Substitutions in a minibinder against a coil-containing protein from Nephilidae

The target's binding site holds a single aromatic side chain, a tyrosine, set among threonines, alanines and many charged residues. The target is a coil-containing protein from Nephilidae, and the sequence used may be one domain of it. The binder was a 93-residue minibinder.

Target sequence: MSTTEKPYILKRKQTTLRAAITKLSTKLNDPNSTQADIEFNTERLQIKLNELNLADDEIHDLLNDQEYSEDIIECEKYSENAHLQLFNSKLES
Starting binder sequence: RRRRRRRILFVVKRDKETGLLYLYIYLRDSNGDYSLAQQNTFKTEEEAEEFVRAFAAADDDDGYFGLDPPEFISDDNFVFYYDEDGNLLRLRQ

Folding the sequences together gives this model.
Amino acid sequence: MSTTEKPYILKRKQTTLRAAITKLSTKLNDPNSTQADIEFNTERLQIKLNELNLADDEIHDLLNDQEYSEDIIECEKYSENAHLQLFNSKLES
Amino acid sequence: RRRRRRRILFVVKRDKETGLLYLYIYLRDSNGDYSLAQQNTFKTEEEAEEFVRAFAAADDDDGYFGLDPPEFISDDNFVFYYDEDGNLLRLRQ
Repeated sequence: MSTTEKPYILKRKQTTLRAAITKLSTKLNDPNSTQADIEFNTERLQIKLNELNLADDEIHDLLNDQEYSEDIIECEKYSENAHLQLFNSKLES
Repeated sequence: RRRRRRRILFVVKRDKETGLLYLYIYLRDSNGDYSLAQQNTFKTEEEAEEFVRAFAAADDDDGYFGLDPPEFISDDNFVFYYDEDGNLLRLRQ
């Protein structure tokens, strides 16, 4: 049986990844971005999204049904925004 | 190297009806107009502050973002900004 400390650690990791994704998305939406900035930050966004998906899966394995229902709404918001940003950024390169 | 930083503003507001905290991330354009770039929701001030600190600490940033000084704060708002050394500071009123 896992302790309550492991869910806190995973949640902080999730927050860190969500913040990194938000920062990269904000850079990619900046009209002042150069083409090199776009290419660099698109690659980084994909990497962070992959890491976030793994962290989300680990967290979901630890949640009860109620906690899961609440968390998945936020997970889908971040995932959808990141996927849309990746799609748009790759069409521009 | 003296690169002009992209101006960004973090505002955290509490919705008095729900008690939820909304983080608004604005980008300032060259005309001085702010546009909303991101919006996030948190249950506690600690979660919102943790997110903003994680945003600031997201690595590989060469000082891309800088903050304007805060203009307005209500009693339930926090404003975050970067100082000249790149440290994230919080102003609360």

The tyrosine is Y78. The rest of the site lies mostly on helices, including R12, T15, R18, A19, T22, K23, T26 and K27, with a loop at D30 to S33. In the starting design, binder helix 1 placed E50, F51 and F55 against the target's helices, strand 4 added F65, and R6 on strand 1 faced the target's D30. Binder N40 hydrogen-bonded to Y78.

All structures and binding effects reported here were computed, taken from a structure prediction model's assessment of the interface, and none was measured. Each variant was compared with the incumbent, the best design so far, and its substitutions were carried forward only if predicted binding improved.

Trial 1. E50Q and F55N were introduced on helix 1 of the starting design. E50 had formed a salt bridge with the target's R12 and packed against T15. F55 had packed against T22 and K23, and its backbone had hydrogen-bonded to K23. The variant was scored against the incumbent, and its predicted binding was judged far worse. The model settled on no dependable pose, so the new contacts could not be read. One likely factor is that glutamine lacks the charge that had paired with R12. The incumbent was retained.

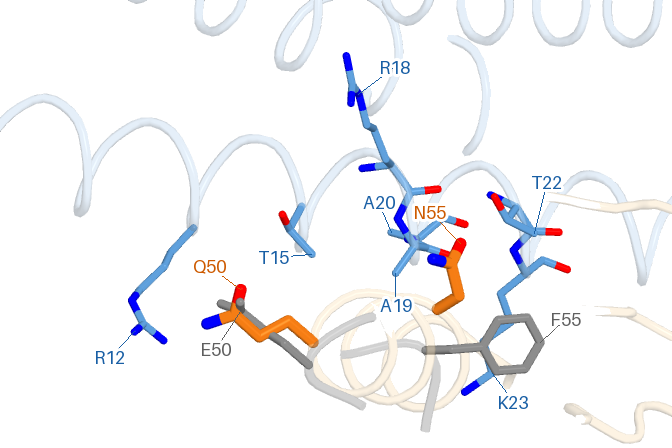
Close-up of E50Q and F55N laid onto the earlier design's pose, with old side chains gray, new ones orange and target residues, including R12, T15, T22 and K23, blue. The close-ups each come from a single predicted structure, whose polar contacts are dashed; the text counts only contacts that most of the models share.

Trial 2. R3H, E50K and F55L were combined. R3, in a loop, had no steady target contact; E50 and F55 held the contacts described in trial 1. In the presence of these substitutions, predicted binding appeared greatly diminished. K50 made only slight contact with the target's T15, while L55 still packed against T22 and K23 and also reached A19. F51 gained contact with Y78, but F65 lost K27. The reversed charge at position 50 probably hurt, since lysine and the target's R12 are both positive. None of the three was carried forward.

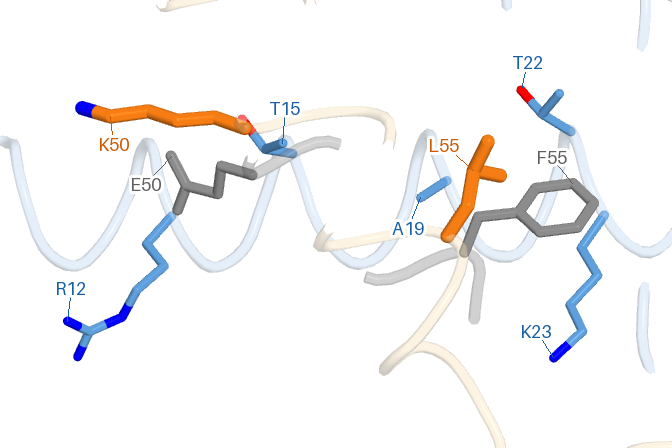
Close-up of E50K and F55L with the target's R12, T15, A19, T22 and K23.

Trial 3. R6N, F51L and D61S were made together. R6 had packed against the target's D30 and formed a salt bridge with it. F51 on helix 1 had packed against T15, R18, A19 and T22, and D61, in a loop, had only grazed K23. The combination was expected to weaken binding severely. N6 and S61 had no steady contact, L51 kept only R18 and A19, and the whole pose shifted, costing Q38 its contact with T22 and A58 its contact with A20. Leucine's smaller, non-aromatic side chain may explain the reduced reach at position 51. The incumbent stayed in place.

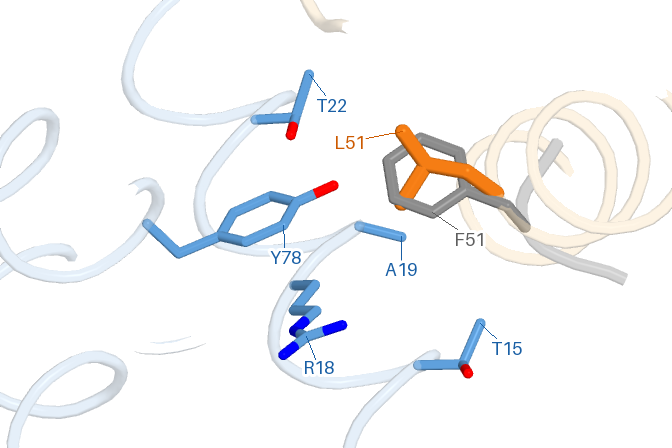
Close-up of F51L with the target's T15, R18, A19, T22 and Y78.

Trial 4. N40R, E46P and F55E were tested. N40 on strand 3 had hydrogen-bonded to the target's Y78, E46 on helix 1 had no steady contact, and F55 had packed against T22 and K23. Predicted binding deteriorated sharply versus the incumbent. No trustworthy pose emerged, so the contacts do not show which change mattered. Proline commonly disrupts helices, which may have contributed at position 46. All three substitutions were dropped.

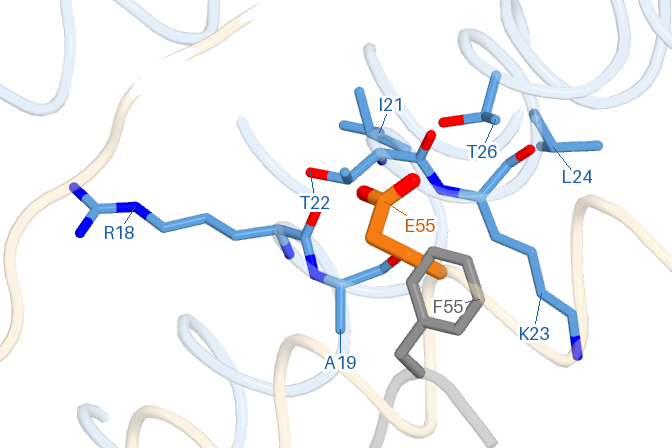
Close-up of F55E laid onto the earlier design's pose, with target residues including A19, T22, K23 and T26.

Trial 5. R28Q, Q38T and P70V were introduced. Only Q38, on strand 3, had touched the target, packing against T22. The model estimated that the set left binding about the same. T38 packed against S25 and T26 and hydrogen-bonded to T26. Elsewhere, R6 gained contact with N32, and A37 packed against T26 while its backbone hydrogen-bonded to N29. The polar threonine probably exchanged one modest set of contacts for another. With no predicted gain, the incumbent was kept.

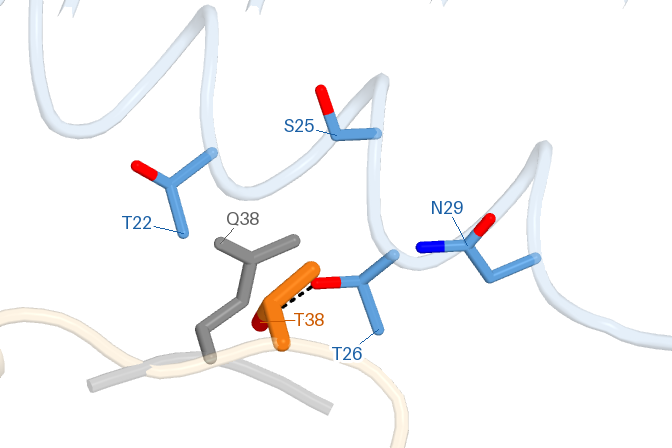
Close-up of Q38T with the target's T22, S25, T26 and N29.

Trial 6. E50H was paired with F65M. E50 had bridged to the target's R12 and packed against T15; F65 on strand 4 had packed against K23, T26 and K27. Scored against the incumbent, the variant was predicted to bind worse. H50 still packed against R12 and T15 but without the salt bridge, M65 had no steady contact, and Y64 lost its hydrogen bond to D30. Histidine, usually neutral or positive, is a likely poor partner for R12. Neither substitution was carried forward.

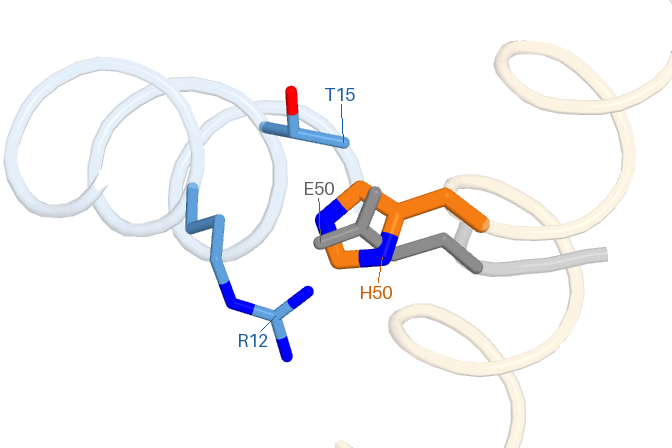
Close-up of E50H with the target's R12 and T15.

Trial 7. A54K, F55W and F65Y were combined. A54 on helix 1 had lightly touched the target's T15, T16 and A19; F55 and F65 had both packed against K23, with T22 beside F55 and T26 and K27 beside F65. With these substitutions present, predicted binding appeared greatly reduced. The model gave no reliable pose, leaving the new contacts unknown. The long, charged lysine may have fitted poorly where a small alanine had sat. The incumbent was unchanged.

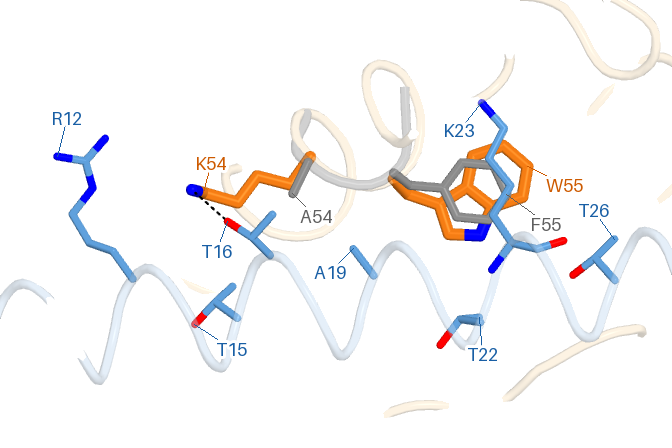
Close-up of A54K and F55W with target residues including T15, T16, A19, T22 and K23.

Trial 8. R6H and Q39D were made on strands 1 and 3. R6 had packed against and bridged to the target's D30, while Q39 had only brushed K77. The pair was expected to weaken binding. H6 retained a hydrogen bond to D30 but no salt bridge, and D39 touched K77 no more than glutamine had. The loss of arginine's dependable positive charge opposite D30 is a plausible cause. Neither change was kept.

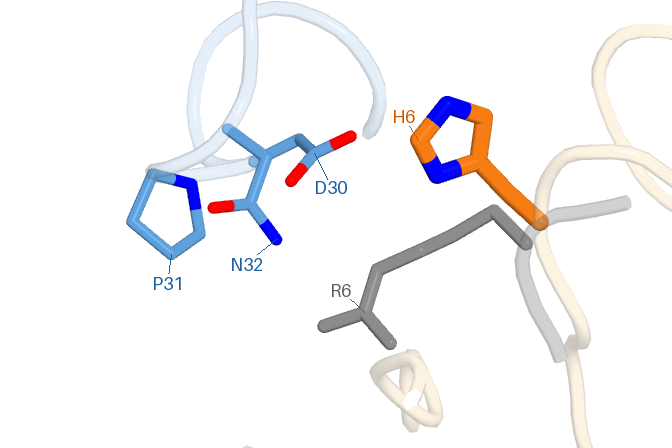
Close-up of R6H with the target's D30, P31 and N32.

Trial 9. L27G and Q39L were tested on strands 2 and 3. L27 had packed against the target's T26, and Q39 had made slight contact with K77. Versus the incumbent, predicted binding fell steeply. G27 lost its contact, while L39 packed against T22 and its backbone hydrogen-bonded to K77. R6 lost both its packing and its salt bridge with D30, and Y64 lost its hydrogen bond there. Glycine has no side chain with which to replace leucine's packing, a likely part of the loss. The pair was discarded.

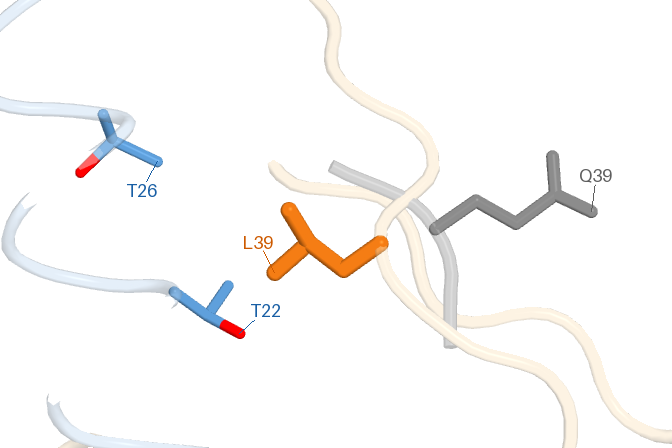
Close-up of Q39L with the target's T22 and T26.

Trial 10. F55Y, D59W and F65Y were combined. F55 had packed against the target's T22 and K23, F65 against K23, T26 and K27, and D59, in a loop, had lightly touched R44. The model estimated that the set strongly diminished binding. Y55 kept its packing but lost the backbone hydrogen bond to K23. W59 packed against K23, T26 and K27, while Y65 had no steady contact. R6, A58 and Y64 also lost contacts, although A58 gained K23. The large tryptophan may have displaced residue 65 from its partners. The incumbent remained the starting design.

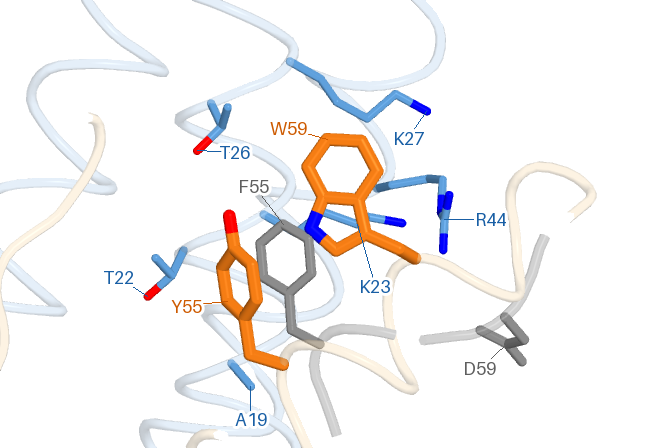
Close-up of F55Y and D59W with target residues including T22, K23, T26, K27 and R44.

Trial 11. F10M, S30E and T41E were introduced. F10 on strand 1 and S30 in a loop had no steady target contact, and T41 on strand 3 had only grazed K77. The variant was scored against the incumbent, and its predicted binding was judged better. E30 made slight contact with the target's N32, and E41 touched K77 as lightly as threonine had. Elsewhere, L27 gained N29 and F51 gained Y78. These contacts do not reveal which substitution helped. All three were carried forward in the new incumbent.

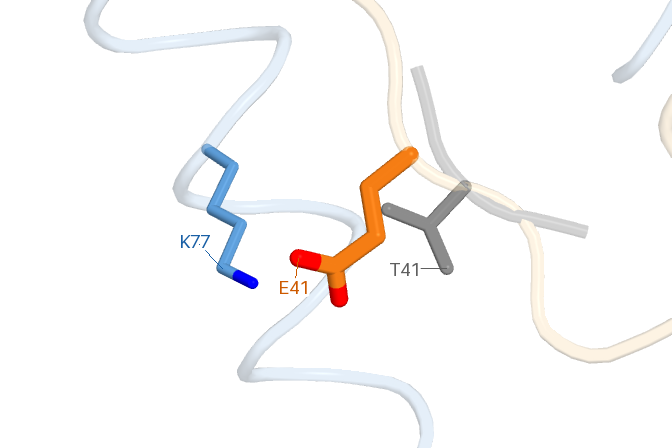
Close-up of T41E with the target's K77.

Trial 12. R4P, L27I and A56K were added. R4 had no steady contact, L27 had packed against the target's T26 and N29, and A56 on helix 1 had barely touched K23. In the presence of these changes, predicted binding appeared enhanced. I27 kept both partners, and K56 hydrogen-bonded to K23 through its backbone. R5 gained a salt bridge with D37, E30 a hydrogen bond to N32, and Q38 one to N81. The bridges and bonds lost were E50 to R12 and Y64 to S33. The cause of the gain remained unresolved. All three substitutions joined the incumbent.

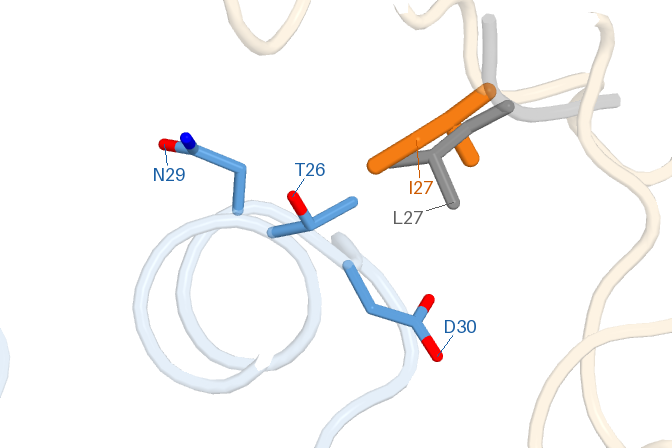
Close-up of L27I with the target's T26, N29 and D30.

Trial 13. I27P, F51Y and F55V were tested on the new incumbent. I27 had packed against the target's T26 and N29, F51 against R18, A19, T22 and Y78, and F55 against T22 and K23. The set was expected to weaken binding severely. P27 scarcely touched T26. Y51 hydrogen-bonded to T22 and to the backbone of R18 but lost Y78, and V55 packed against A19 and T22 without K23. The contacts of R5 with D37, E30 with N32 and Q38 with N81 also disappeared. Valine's smaller side chain probably covered less of the site than phenylalanine. The set was rejected.

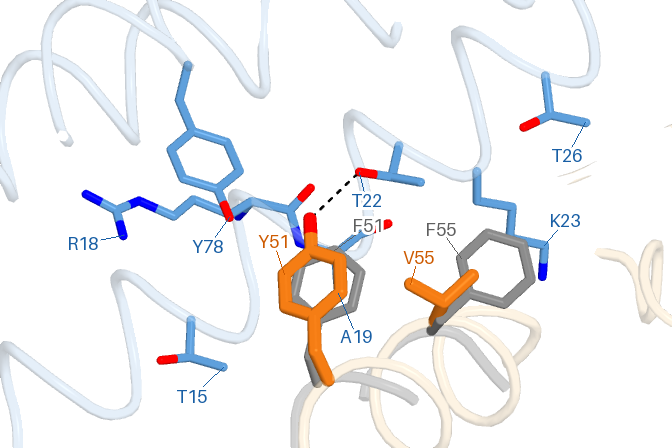
Close-up of F51Y and F55V with target residues including R18, A19, T22, K23 and Y78.

Trial 14. R5V, F51Q and D59W were combined. R5, in a loop, had bridged to the target's D37; F51 had packed against R18, A19, T22 and Y78; and D59 had bridged to K27 and R44. Predicted binding deteriorated greatly versus the incumbent. There was no dependable pose from which to read replacement contacts. Two of the changes removed charges that had faced opposite charges on the target, a plausible contribution. None was carried forward.

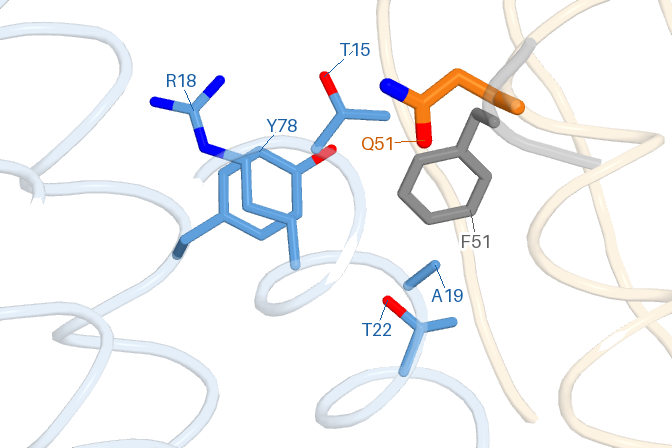
Close-up of F51Q laid onto the earlier design's pose, with the target's T15, R18, A19, T22 and Y78.

Trial 15. E41V and G66D were made on strands 3 and 4. E41 now formed a salt bridge with the target's K77, while G66 had no steady contact. The model estimated that the pair diminished binding. Neither new residue made a steady contact. R5 lost its bridge to D37, though R3 gained one; I27 also packed against D30, and Y64 hydrogen-bonded to S33. Uncharged valine could not preserve the attraction to K77, which may have mattered. The incumbent was retained.

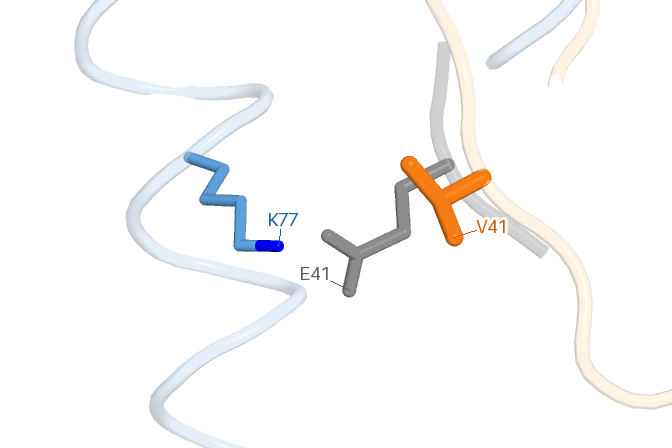
Close-up of E41V with the target's K77.

Trial 16. Y24D, I27L and E84K were introduced. Only I27, on strand 2, had touched the target, packing against T26 and N29. Scored against the incumbent, the variant was predicted to bind about equally well. L27 packed against the same two residues, and D24 and K84 remained without steady contact. Leucine and isoleucine are similar in size and both nonpolar, which probably explains the unchanged packing. The incumbent was kept.

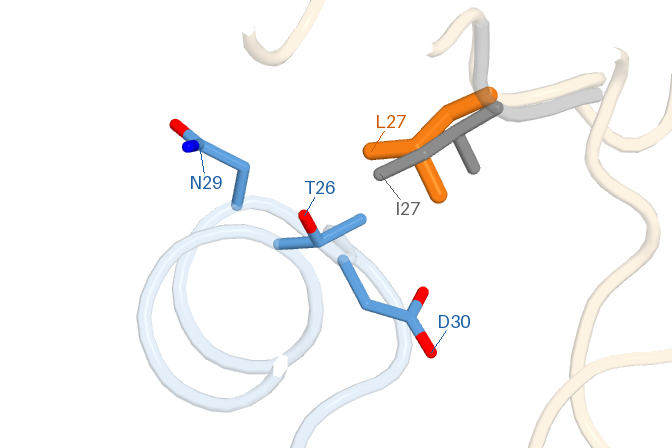
Close-up of I27L with the target's T26, N29 and D30.

Trial 17. I27L was combined with A37D. I27 had packed against the target's T26 and N29, and A37 on strand 3 had hydrogen-bonded to N29 through its backbone. The pair was expected to improve binding. L27 kept the same packing, while D37 packed against T26 and N29 and hydrogen-bonded to both. Q38 lost its bond to N81, and E41 its bridge to K77. Aspartate's polar side chain probably suited this polar pair. Because I27L had accompanied no predicted change in trial 16, A37D is the likelier source of the gain, though it was not tested alone. Both substitutions were carried forward.

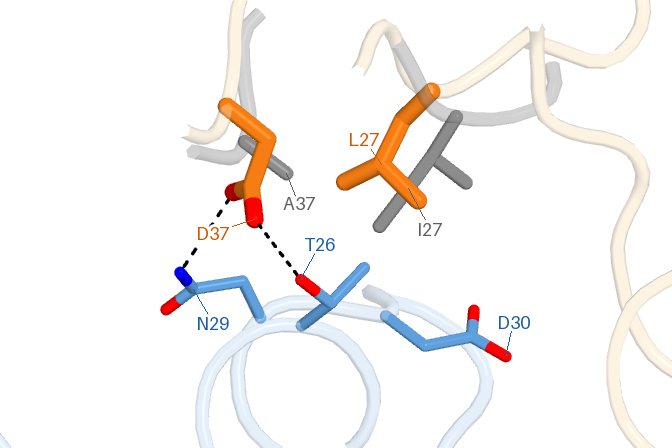
Close-up of I27L and A37D with the target's T26, N29 and D30.

The trial 17 variant was the overall best design. It differed from the start by R4P, F10M, S30E, A37D, T41E and A56K, with position 27 returned to leucine. Its binding was predicted to be far better than that of the starting design, with a confidently modelled interface.

Final binder sequence: RRRPRRRILMVVKRDKETGLLYLYIYLRDENGDYSLDQQNEFKTEEEAEEFVRAFKAADDDDGYFGLDPPEFISDDNFVFYYDEDGNLLRLRQ

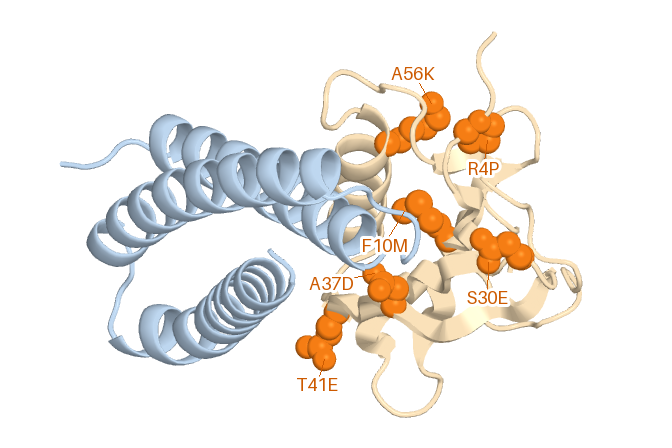
The whole final complex, with the target pale blue, the binder pale orange and side chains that differ from the start as orange spheres.

What this target wants from a binder

The predictions favor aromatic packing on helix 1. Phenylalanine at binder position 51 covered the target's T15, R18, A19, T22 and Y78, and phenylalanine at 55 covered T22 and K23. Every replacement tried at either position came with a large predicted loss, even where some packing survived or new hydrogen bonds formed. Each had companions, so its own cost is unknown. Phenylalanine at 65 is also favored, with the same reservation.

Charge should complement the target. Glutamate at binder position 50 suits R12, arginine at 6 suits D30, and aspartate at 59 suits K27 and R44. Replacements at these positions always accompanied predicted losses, but never alone. Glutamate at 41 has weaker support: its bridge to K77 was absent from the final design.

Near T26 and N29, a medium-sized nonpolar residue at binder position 27 is favored. Leucine and isoleucine appeared interchangeable, whereas glycine and proline occurred in much weaker variants. Beside it, aspartate at 37 is the best-supported polar addition.

The predictions advise against removing the helix 1 aromatics, placing positive charge opposite R12, or putting tryptophan at 59. They also show that counting contacts is not enough, since some variants gained hydrogen bonds and were still predicted to bind far less well.